Sequence edits in a minibinder against a Bacteroidota anti-sigma factor antagonist

The starting design is an 81-residue minibinder that lays its second helix across a mostly helical face of the target, an anti-sigma factor antagonist from Bacteroidota.

Target sequence: MEFSYQMEVKDNIIIVSLQGELIEKFQAQALLEELEIRLQESNRIILTLQDLKYLNSSGLNVLINILTRFRTAGGEAVVCCLSKKVNELFLITKLNSVFTVLKDLDESDAYFKSTKEKPTNN

Starting design: NDEEEKKIAELRRKILEIIRRKLRERRRKKGSSGSSSSPYDDWLEEIMEIFDEIAEELNEVFDKFWEELEKEEKKKKKKKK

Here is the predicted structure of the unmutated complex.
Amino acid sequence: MEFSYQMEVKDNIIIVSLQGELIEKFQAQALLEELEIRLQESNRIILTLQDLKYLNSSGLNVLINILTRFRTAGGEAVVCCLSKKVNELFLITKLNSVFTVLKDLDESDAYFKSTKEKPTNN
Amino acid sequence: NDEEEKKIAELRRKILEIIRRKLRERRRKKGSSGSSSSPYDDWLEEIMEIFDEIAEELNEVFDKFWEELEKEEKKKKKKKK
């Protein structure tokens, strides 16, 4: 199984869609490199997981790495469109208390619009 | 089905126990002065390292957990028909 992603920037929010199986850190190397560039433009990211078929401990580490990068830049990462299976994995690993977990892109966009006045300190 | 719900709950507890065991082991070793200045960064870095260190053990249980959740979903779809 392969891993792929698409990335766009809309209204100063980075939107990333993940597809396939994320089971090795090297699969996300291109994603992380592109995010480092986009972080110069925005420190707010939405990760949509609706097409993510499988996720293991290495894949969870990739998601945490993204969260950490964005928080270090004074921003925030949200995840949305979790399948039931991915949601259960987030619950058991307590990533649902670390990430802001939302239903879909509409709710994620609204979330960032409600927190837009929070300035970055760096 | 009570049997499948018990299996899922057992696998959940096993995953939590594996993570908690590693957290305790790391905290005993963490008596050094090398930790980061942010408590938030410490926790996230700690969980990332744990996921790396015990990936094989965790992923075996994760695979079983995924499998049991898929069985539960199939049963729910039959009921909602």

Along that helix, binder L44, F51, F62 and W66 cover a hydrophobic strip running from target L67 and V98, past I64 and L60, to L89. Polar side chains meet target K25, N56, S57 and R71. The binder's first helix rests against target I92 and T93. All structures and binding outcomes here are in silico predictions, computed rather than measured.

(1) The first design carries Y40L, replacing a tyrosine that lies against target R71 and hydrogen-bonds to it. In our computational screen, the edit is predicted to strengthen binding, and it is carried forward. Leucine still touches R71, and binder D41 gains a salt bridge to that arginine. The smaller side chain may give this charged pair room to form.

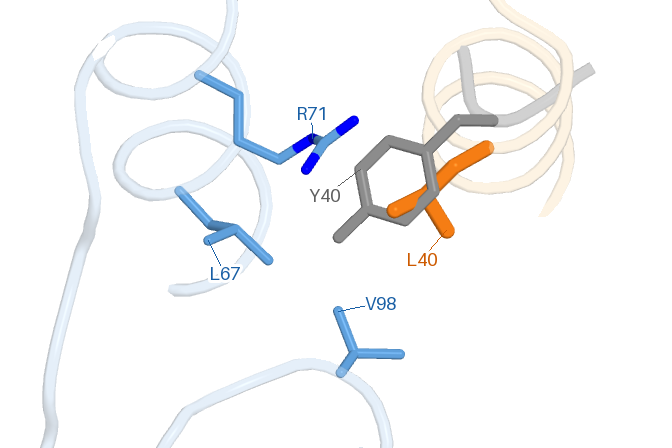
Y40L near target L67, R71 and V98, with the old side chain gray, the new one orange and target residues blue. In every panel, a dashed line is a polar contact in that particular model; only those that persist from model to model count as bonds in the text.

(2) W43M, I47Y, M48Y and A55G come together. Binder W43 contacts target V98 and M48 contacts target N61 and I64, while I47 only grazes that pair and A55 grazes target S57. Predicted affinity improves over the best design so far, and all four edits are kept. Y48 adds a hydrogen bond to target K25, Y47 reaches lightly toward target T93, K94 and L95, and the other two positions keep their partners. The tyrosines' reach may help, but no edit can be credited alone.

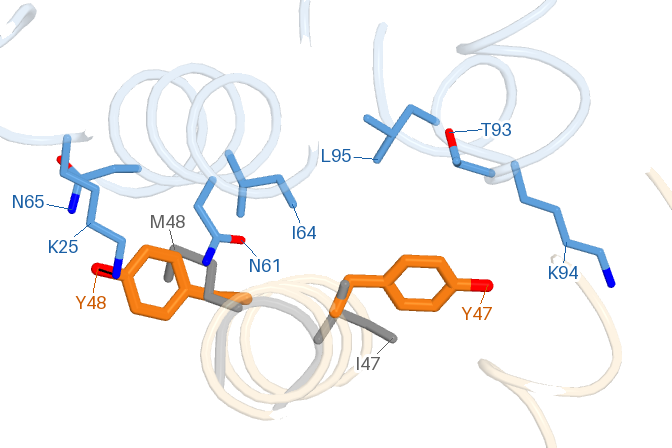
M48Y and I47Y with target K25, N61, I64, T93 and L95.

(3) This design combines Y48R, D52G, L69K and K76P. Binder Y48 and D52 both engage target K25, L69 lies against target K85 and E88, and K76 sits near target K84. For this variant, the modelled strength of binding shrinks, and the edits are dropped. R48 hydrogen-bonds to target N65 and K69 pairs with E88, but K25 is left with only a backbone bond from G52. The lost salt bridge, or helix destabilization by glycine and proline, could be responsible.

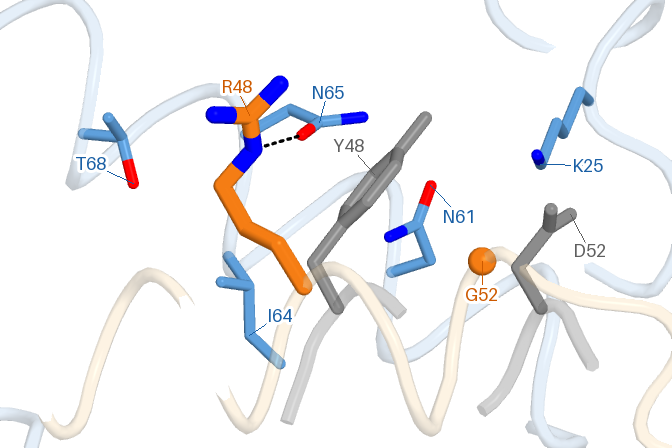
Y48R and D52G with target K25, N61, I64, N65 and T68.

(4) N59D alters an asparagine that touches target N56 and hydrogen-bonds to the side chain and backbone of target S57. The screen predicts stronger binding, and the edit is adopted. The contacts stay the same. Aspartate has nearly the same shape, and its charge plausibly makes it a better acceptor for those hydrogen bonds.

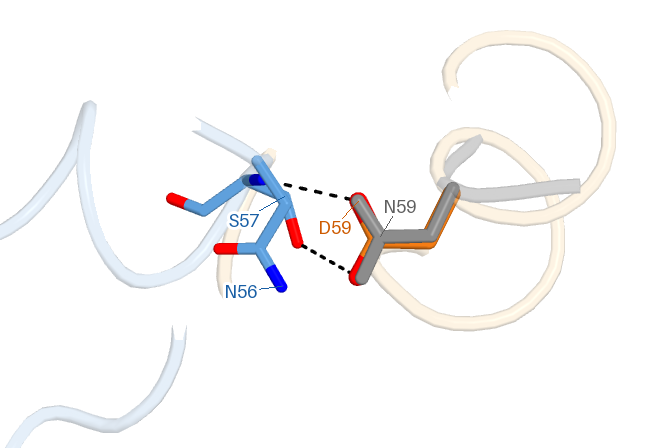
N59D beside target N56 and S57.

(5) D41S and D59E change two aspartates, the first paired with target R71 and the second with target N56 and S57. Predicted affinity falls far below that of the best design so far, and neither edit is kept. The complex cannot be modelled reliably, so the new contacts are unknown. Removing the salt bridge, lengthening the side chain at position 59, or both may be the cause.

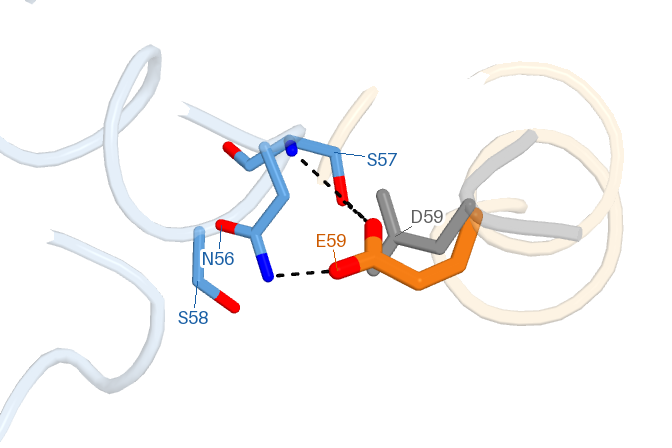
D59E with target N56, S57 and S58.

(6) D52S replaces the aspartate that forms a salt bridge with target K25. The computed strength of binding persists at about the same level, and D52 stays. Serine hydrogen-bonds to target N61, which may offset the loss of both the salt bridge and the bond from binder Y48 to K25.

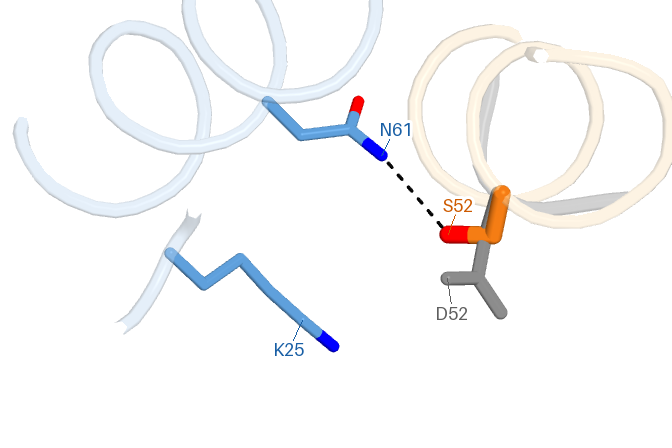
D52S with target K25 and N61.

(7) W66F is paired with L69K. Binder W66 spreads over target K53, Y54, L55, K85, V86 and L89, hydrogen-bonding to the L55 backbone, while L69 touches target K85 and E88. In the screen, the pair is predicted to strengthen binding, and both edits advance. F66 contacts target Y54, K85, E88 and L89, and K69 lies against E88. Elsewhere, binder Y47 gains a hydrogen bond to the backbone of target T93. A smaller ring may let the helix settle differently, and lysine suits an acidic neighbor, but the two effects are not separated.

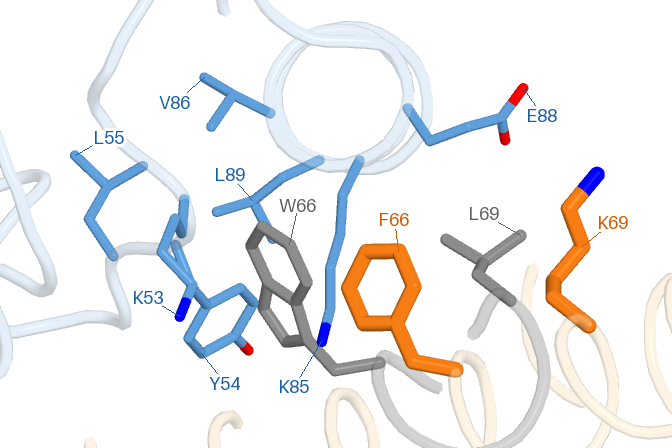
W66F and L69K with target Y54, L55, K85, E88 and L89.

(8) E5K and V61L change binder residues that have no lasting contact with the target. Predicted affinity rises, making this the best design so far. Neither new residue engages the target, although binder Y48 regains the hydrogen bond to target K25 that it lost in design 7. Contacts at the edited positions do not explain the gain.

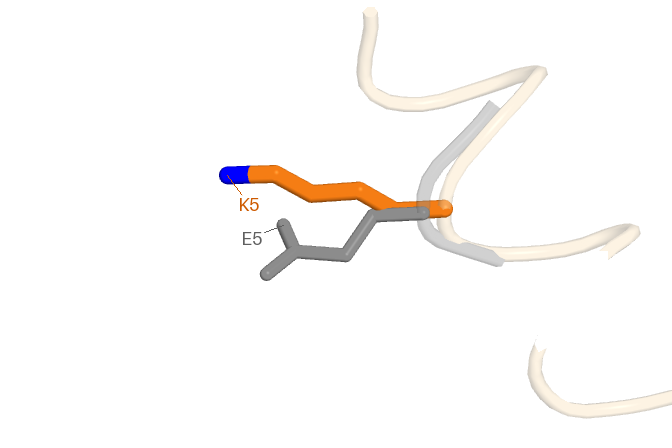
E5K, with no target residue close enough to be drawn.

(9) D52S returns on the updated sequence, where D52 still pairs with target K25. The expected strength of binding holds roughly steady, and the edit is not taken up. Serine again trades the K25 interactions for a hydrogen bond to target N61, suggesting that either polar arrangement serves.

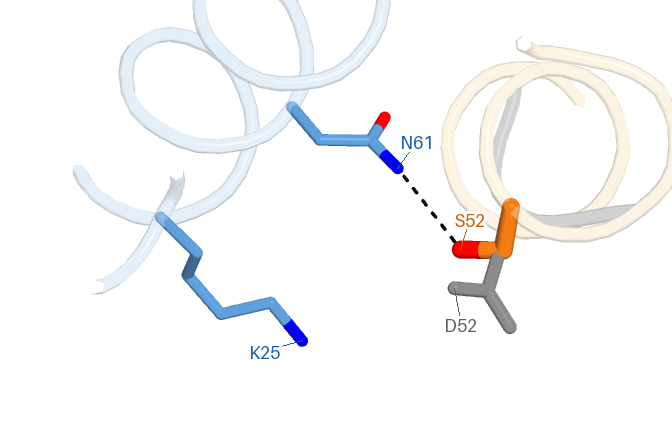
D52S near target K25 and N61.

(10) I19R replaces a first-helix isoleucine that rests on target T93. The screen predicts much weaker binding, so I19 remains. Arginine hardly reaches T93, and binder L16 loses its contact with target K94. A long, charged side chain probably fits poorly where a compact hydrophobic one supports the interface.

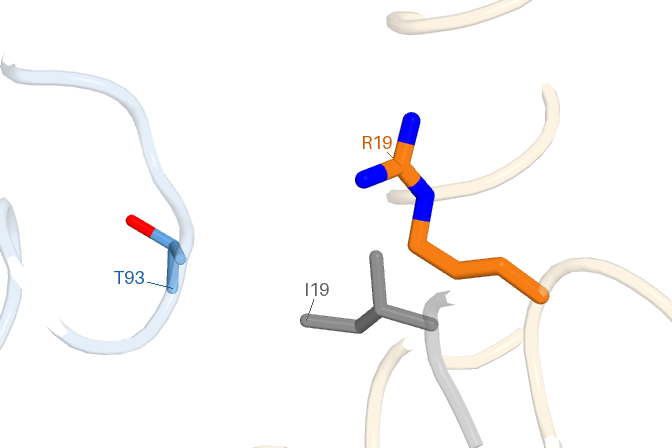
I19R beside target T93.

(11) L16R changes the nearby leucine that lies against target K94. Predicted affinity is about that of the best design so far, which stands. Arginine touches target I92 and K94 and hydrogen-bonds to the backbone of target L91 and I92. Repulsion from the positive K94 may cancel the benefit of these bonds.

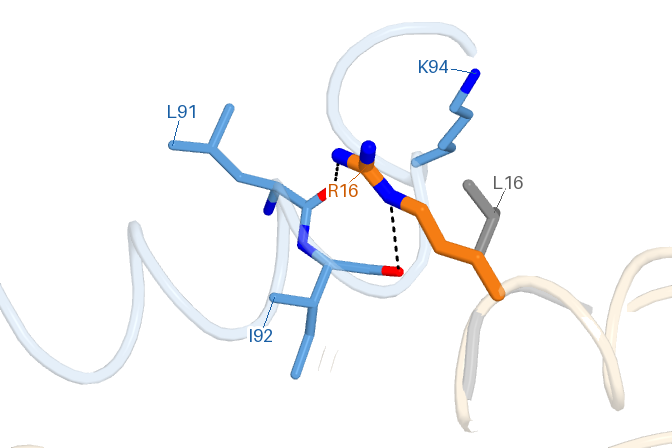
L16R with target L91, I92 and K94.

(12) I15N is combined with L16R. Binder I15 only brushes target I92, and L16 contacts target K94. The modelled strength of binding shrinks sharply, and both edits are discarded. N15 touches I92, while R16 stays near K94 without the backbone bonds of design 11. Because L16R alone is tolerated, I15N is implicated, at least in this pairing. Isoleucine may be needed to hold the binder's own helices in position.

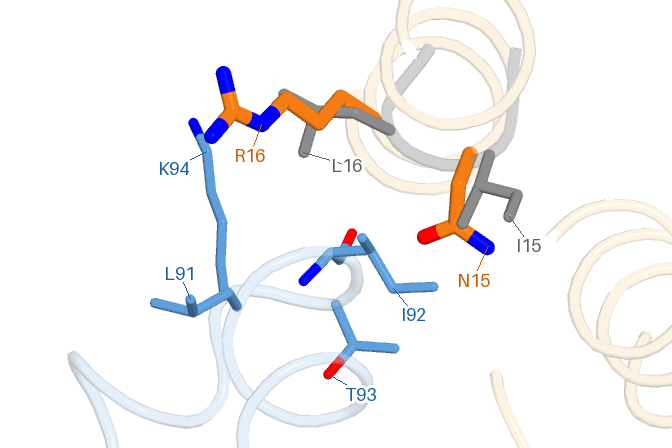
L16R and I15N with target L91, I92, T93 and K94.

(13) This design carries I19V, S37P, Y47R and E53K. Binder I19 touches target T93, Y47 bonds to the T93 backbone and covers target L95 and V98, and S37 and E53 have no stable target partner. The set is predicted to weaken binding greatly and is rejected. V19 keeps its contact, while R47 bonds instead to target S97 and the K94 backbone. Binder L44 loses target I64, and F62 and F65 lose target I92. A charge on the hydrophobic patch may shift the helix, although the other edits could contribute.

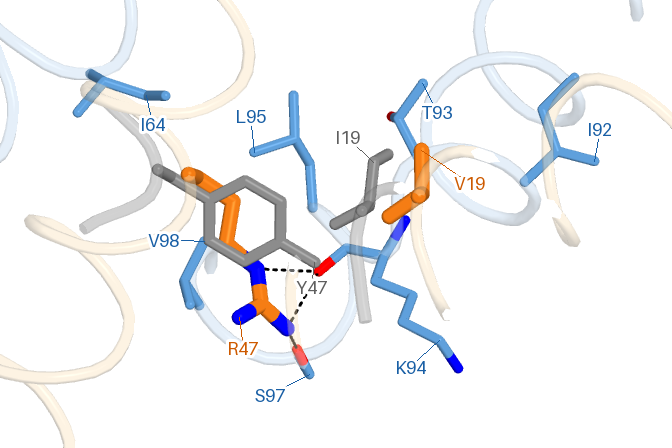
Y47R and I19V with target T93, K94, L95, S97 and V98.

(14) E45K reverses the charge of a binder residue with no persistent target contact. Predicted affinity is essentially retained, and E45 stays. Lysine finds no partner either. Target E88 exchanges its salt bridge with binder K69 for one with binder R12, possibly an even trade.

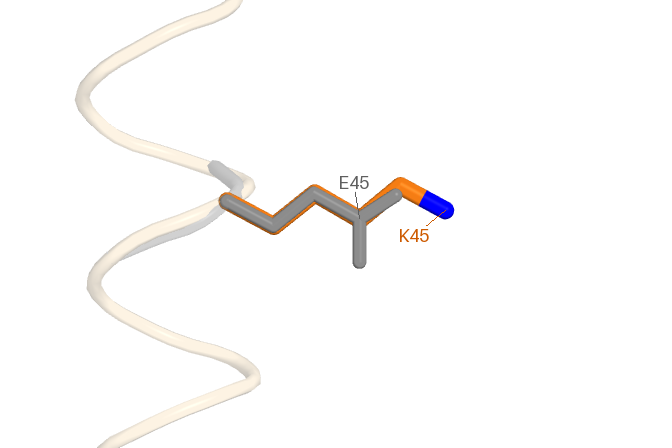
E45K, with no target residue near enough to appear.

(15) D2R accompanies L16R. Binder D2 makes no regular target contact, while L16 touches target K94. For this variant, the computed strength of binding is little changed, and neither edit is kept. R2 remains unengaged, and R16 bonds to the backbone of target L91 and I92 beside the like charge of K94, consistent with the balance inferred for design 11.

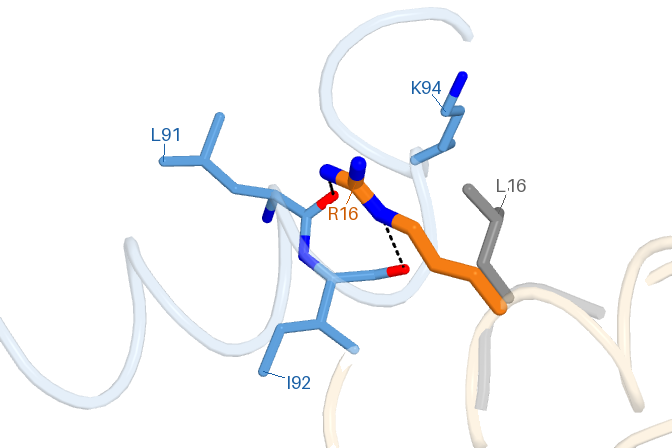
L16R near target L91, I92 and K94.

(16) L40I, L44M, G55N and E70L are made together. Binder L40 contacts target R71 and V98, L44 contacts target I64, L67 and V98, the G55 backbone bonds to target S57, and E70 has no consistent partner. The screen predicts a large loss of binding, and the set is dropped. I40 only skims its partners, M44 leaves I64 for R71, and N55 presses on S57 without the backbone bond. Crowding at position 55 and looser packing at position 40 are both plausible causes.

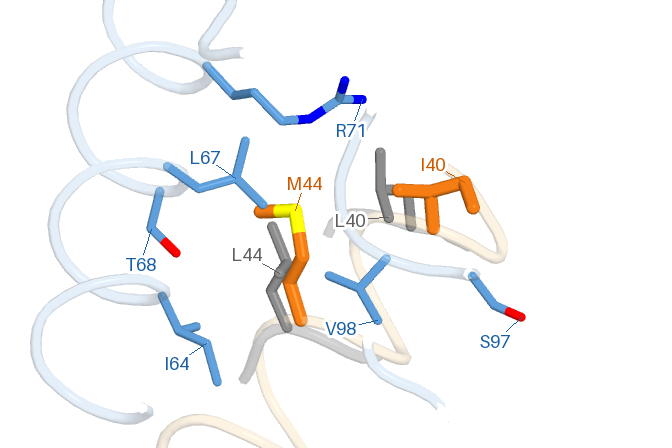
L44M and L40I with target I64, L67, R71 and V98.

(17) D59H and F66Q alter the aspartate bonded to target N56 and S57 and the ring set among target Y54, K85, E88 and L89. Predicted affinity is greatly diminished, and the best design so far stands. H59 keeps N56 but loses S57. Q66 touches Y54 and bonds to the backbone of target L55, but gives up the ring's other partners. Either loss could explain the decline.

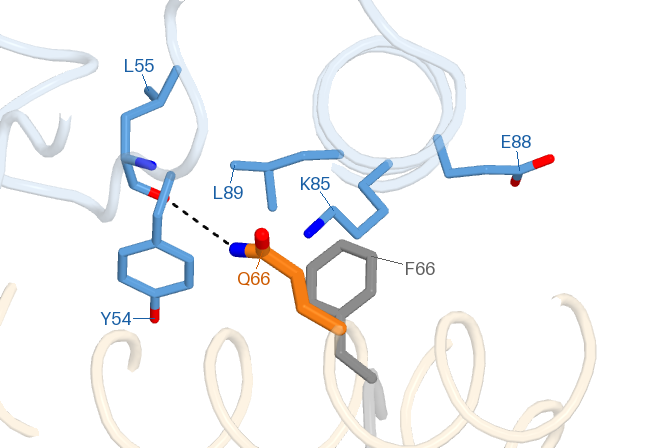
F66Q with target Y54, L55, K85, E88 and L89.

(18) This design combines Y47F, Y48L, F51R and E70G. Binder Y47 and Y48 hydrogen-bond to target T93 and K25 respectively, F51 nestles among target S57, L60, N61, I64, T93 and L95, and E70 is unpaired. The expected strength of binding drops steeply, and the edits are rejected. No dependable structure of the complex emerges. Burying a charge at position 51 is a likely cause, though the loss of both tyrosine hydroxyls and the added glycine may also matter.

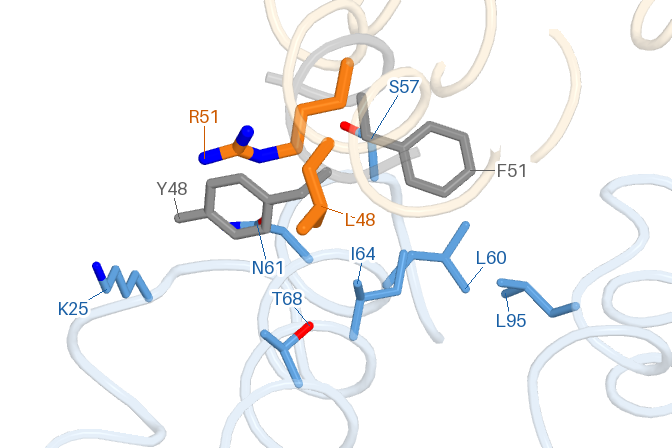
F51R and Y48L with target K25, L60, N61, I64 and L95.

(19) L44M and K69R change the leucine on target I64, L67 and V98 and the lysine salt-bridged to target E88. The pair is predicted to leave binding about unchanged and is not adopted. M44 contacts target L67, T68 and R71, and R69 preserves the salt bridge. Both edits conserve side-chain character, which may explain the tolerance, and L44M alone seems unlikely to account for design 16.

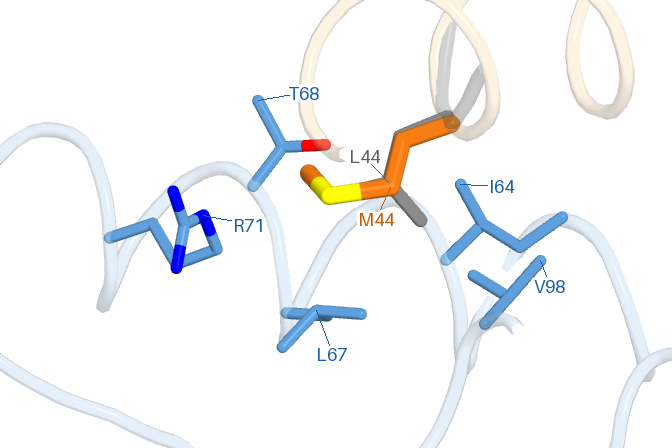
L44M with target I64, L67, T68, R71 and V98.

The best design overall is design 8, which carries E5K, Y40L, W43M, I47Y, M48Y, A55G, N59D, V61L, W66F and L69K. Its interface is modelled with confidence, and it is predicted to bind far more strongly than the start.

Final design: NDEEKKKIAELRRKILEIIRRKLRERRRKKGSSGSSSSPLDDMLEEYYEIFDEIGEELDELFDKFFEEKEKEEKKKKKKKK

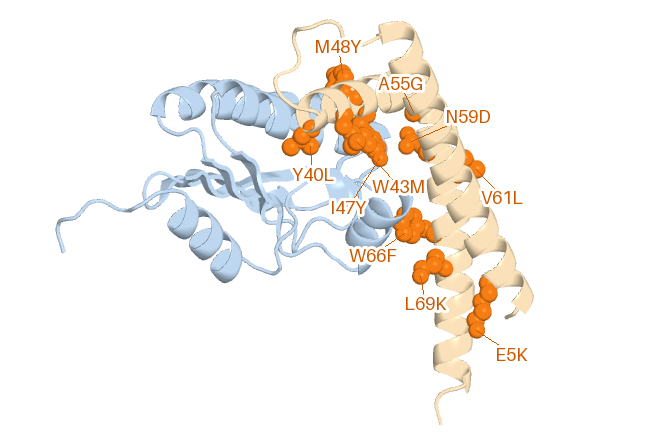
The final complex, with the target pale blue, the binder pale orange and side chains that differ from the start as orange spheres.

For this target, the predictions favor a helix with a continuous hydrophobic face. Binder F51 sits centrally on target L60, I64 and L95, while F62 and F66 cover the region around target L89. Tyrosines at binder positions 47 and 48 combine packing with hydrogen bonds, although their benefit is seen only within a group of edits. Leucine is preferred to tyrosine at position 40, position 44 appears to accept leucine or methionine, and the first helix does best with isoleucine at 15 and 19.

Among polar contacts, the clearest predicted preference is for aspartate at binder position 59, facing target N56 and S57. The favored design also places an acid at 41 opposite target R71 and a base at 69 opposite target E88. Binder positions 16, 45 and 52 tolerate the alternatives tried without benefiting from them. The predictions argue against arginine at 19 and probably asparagine at 15. With less certainty, because the edits come in groups, they also disfavor arginine at 47 or 51, larger side chains at 55 or 59, and a polar replacement for the ring at 66.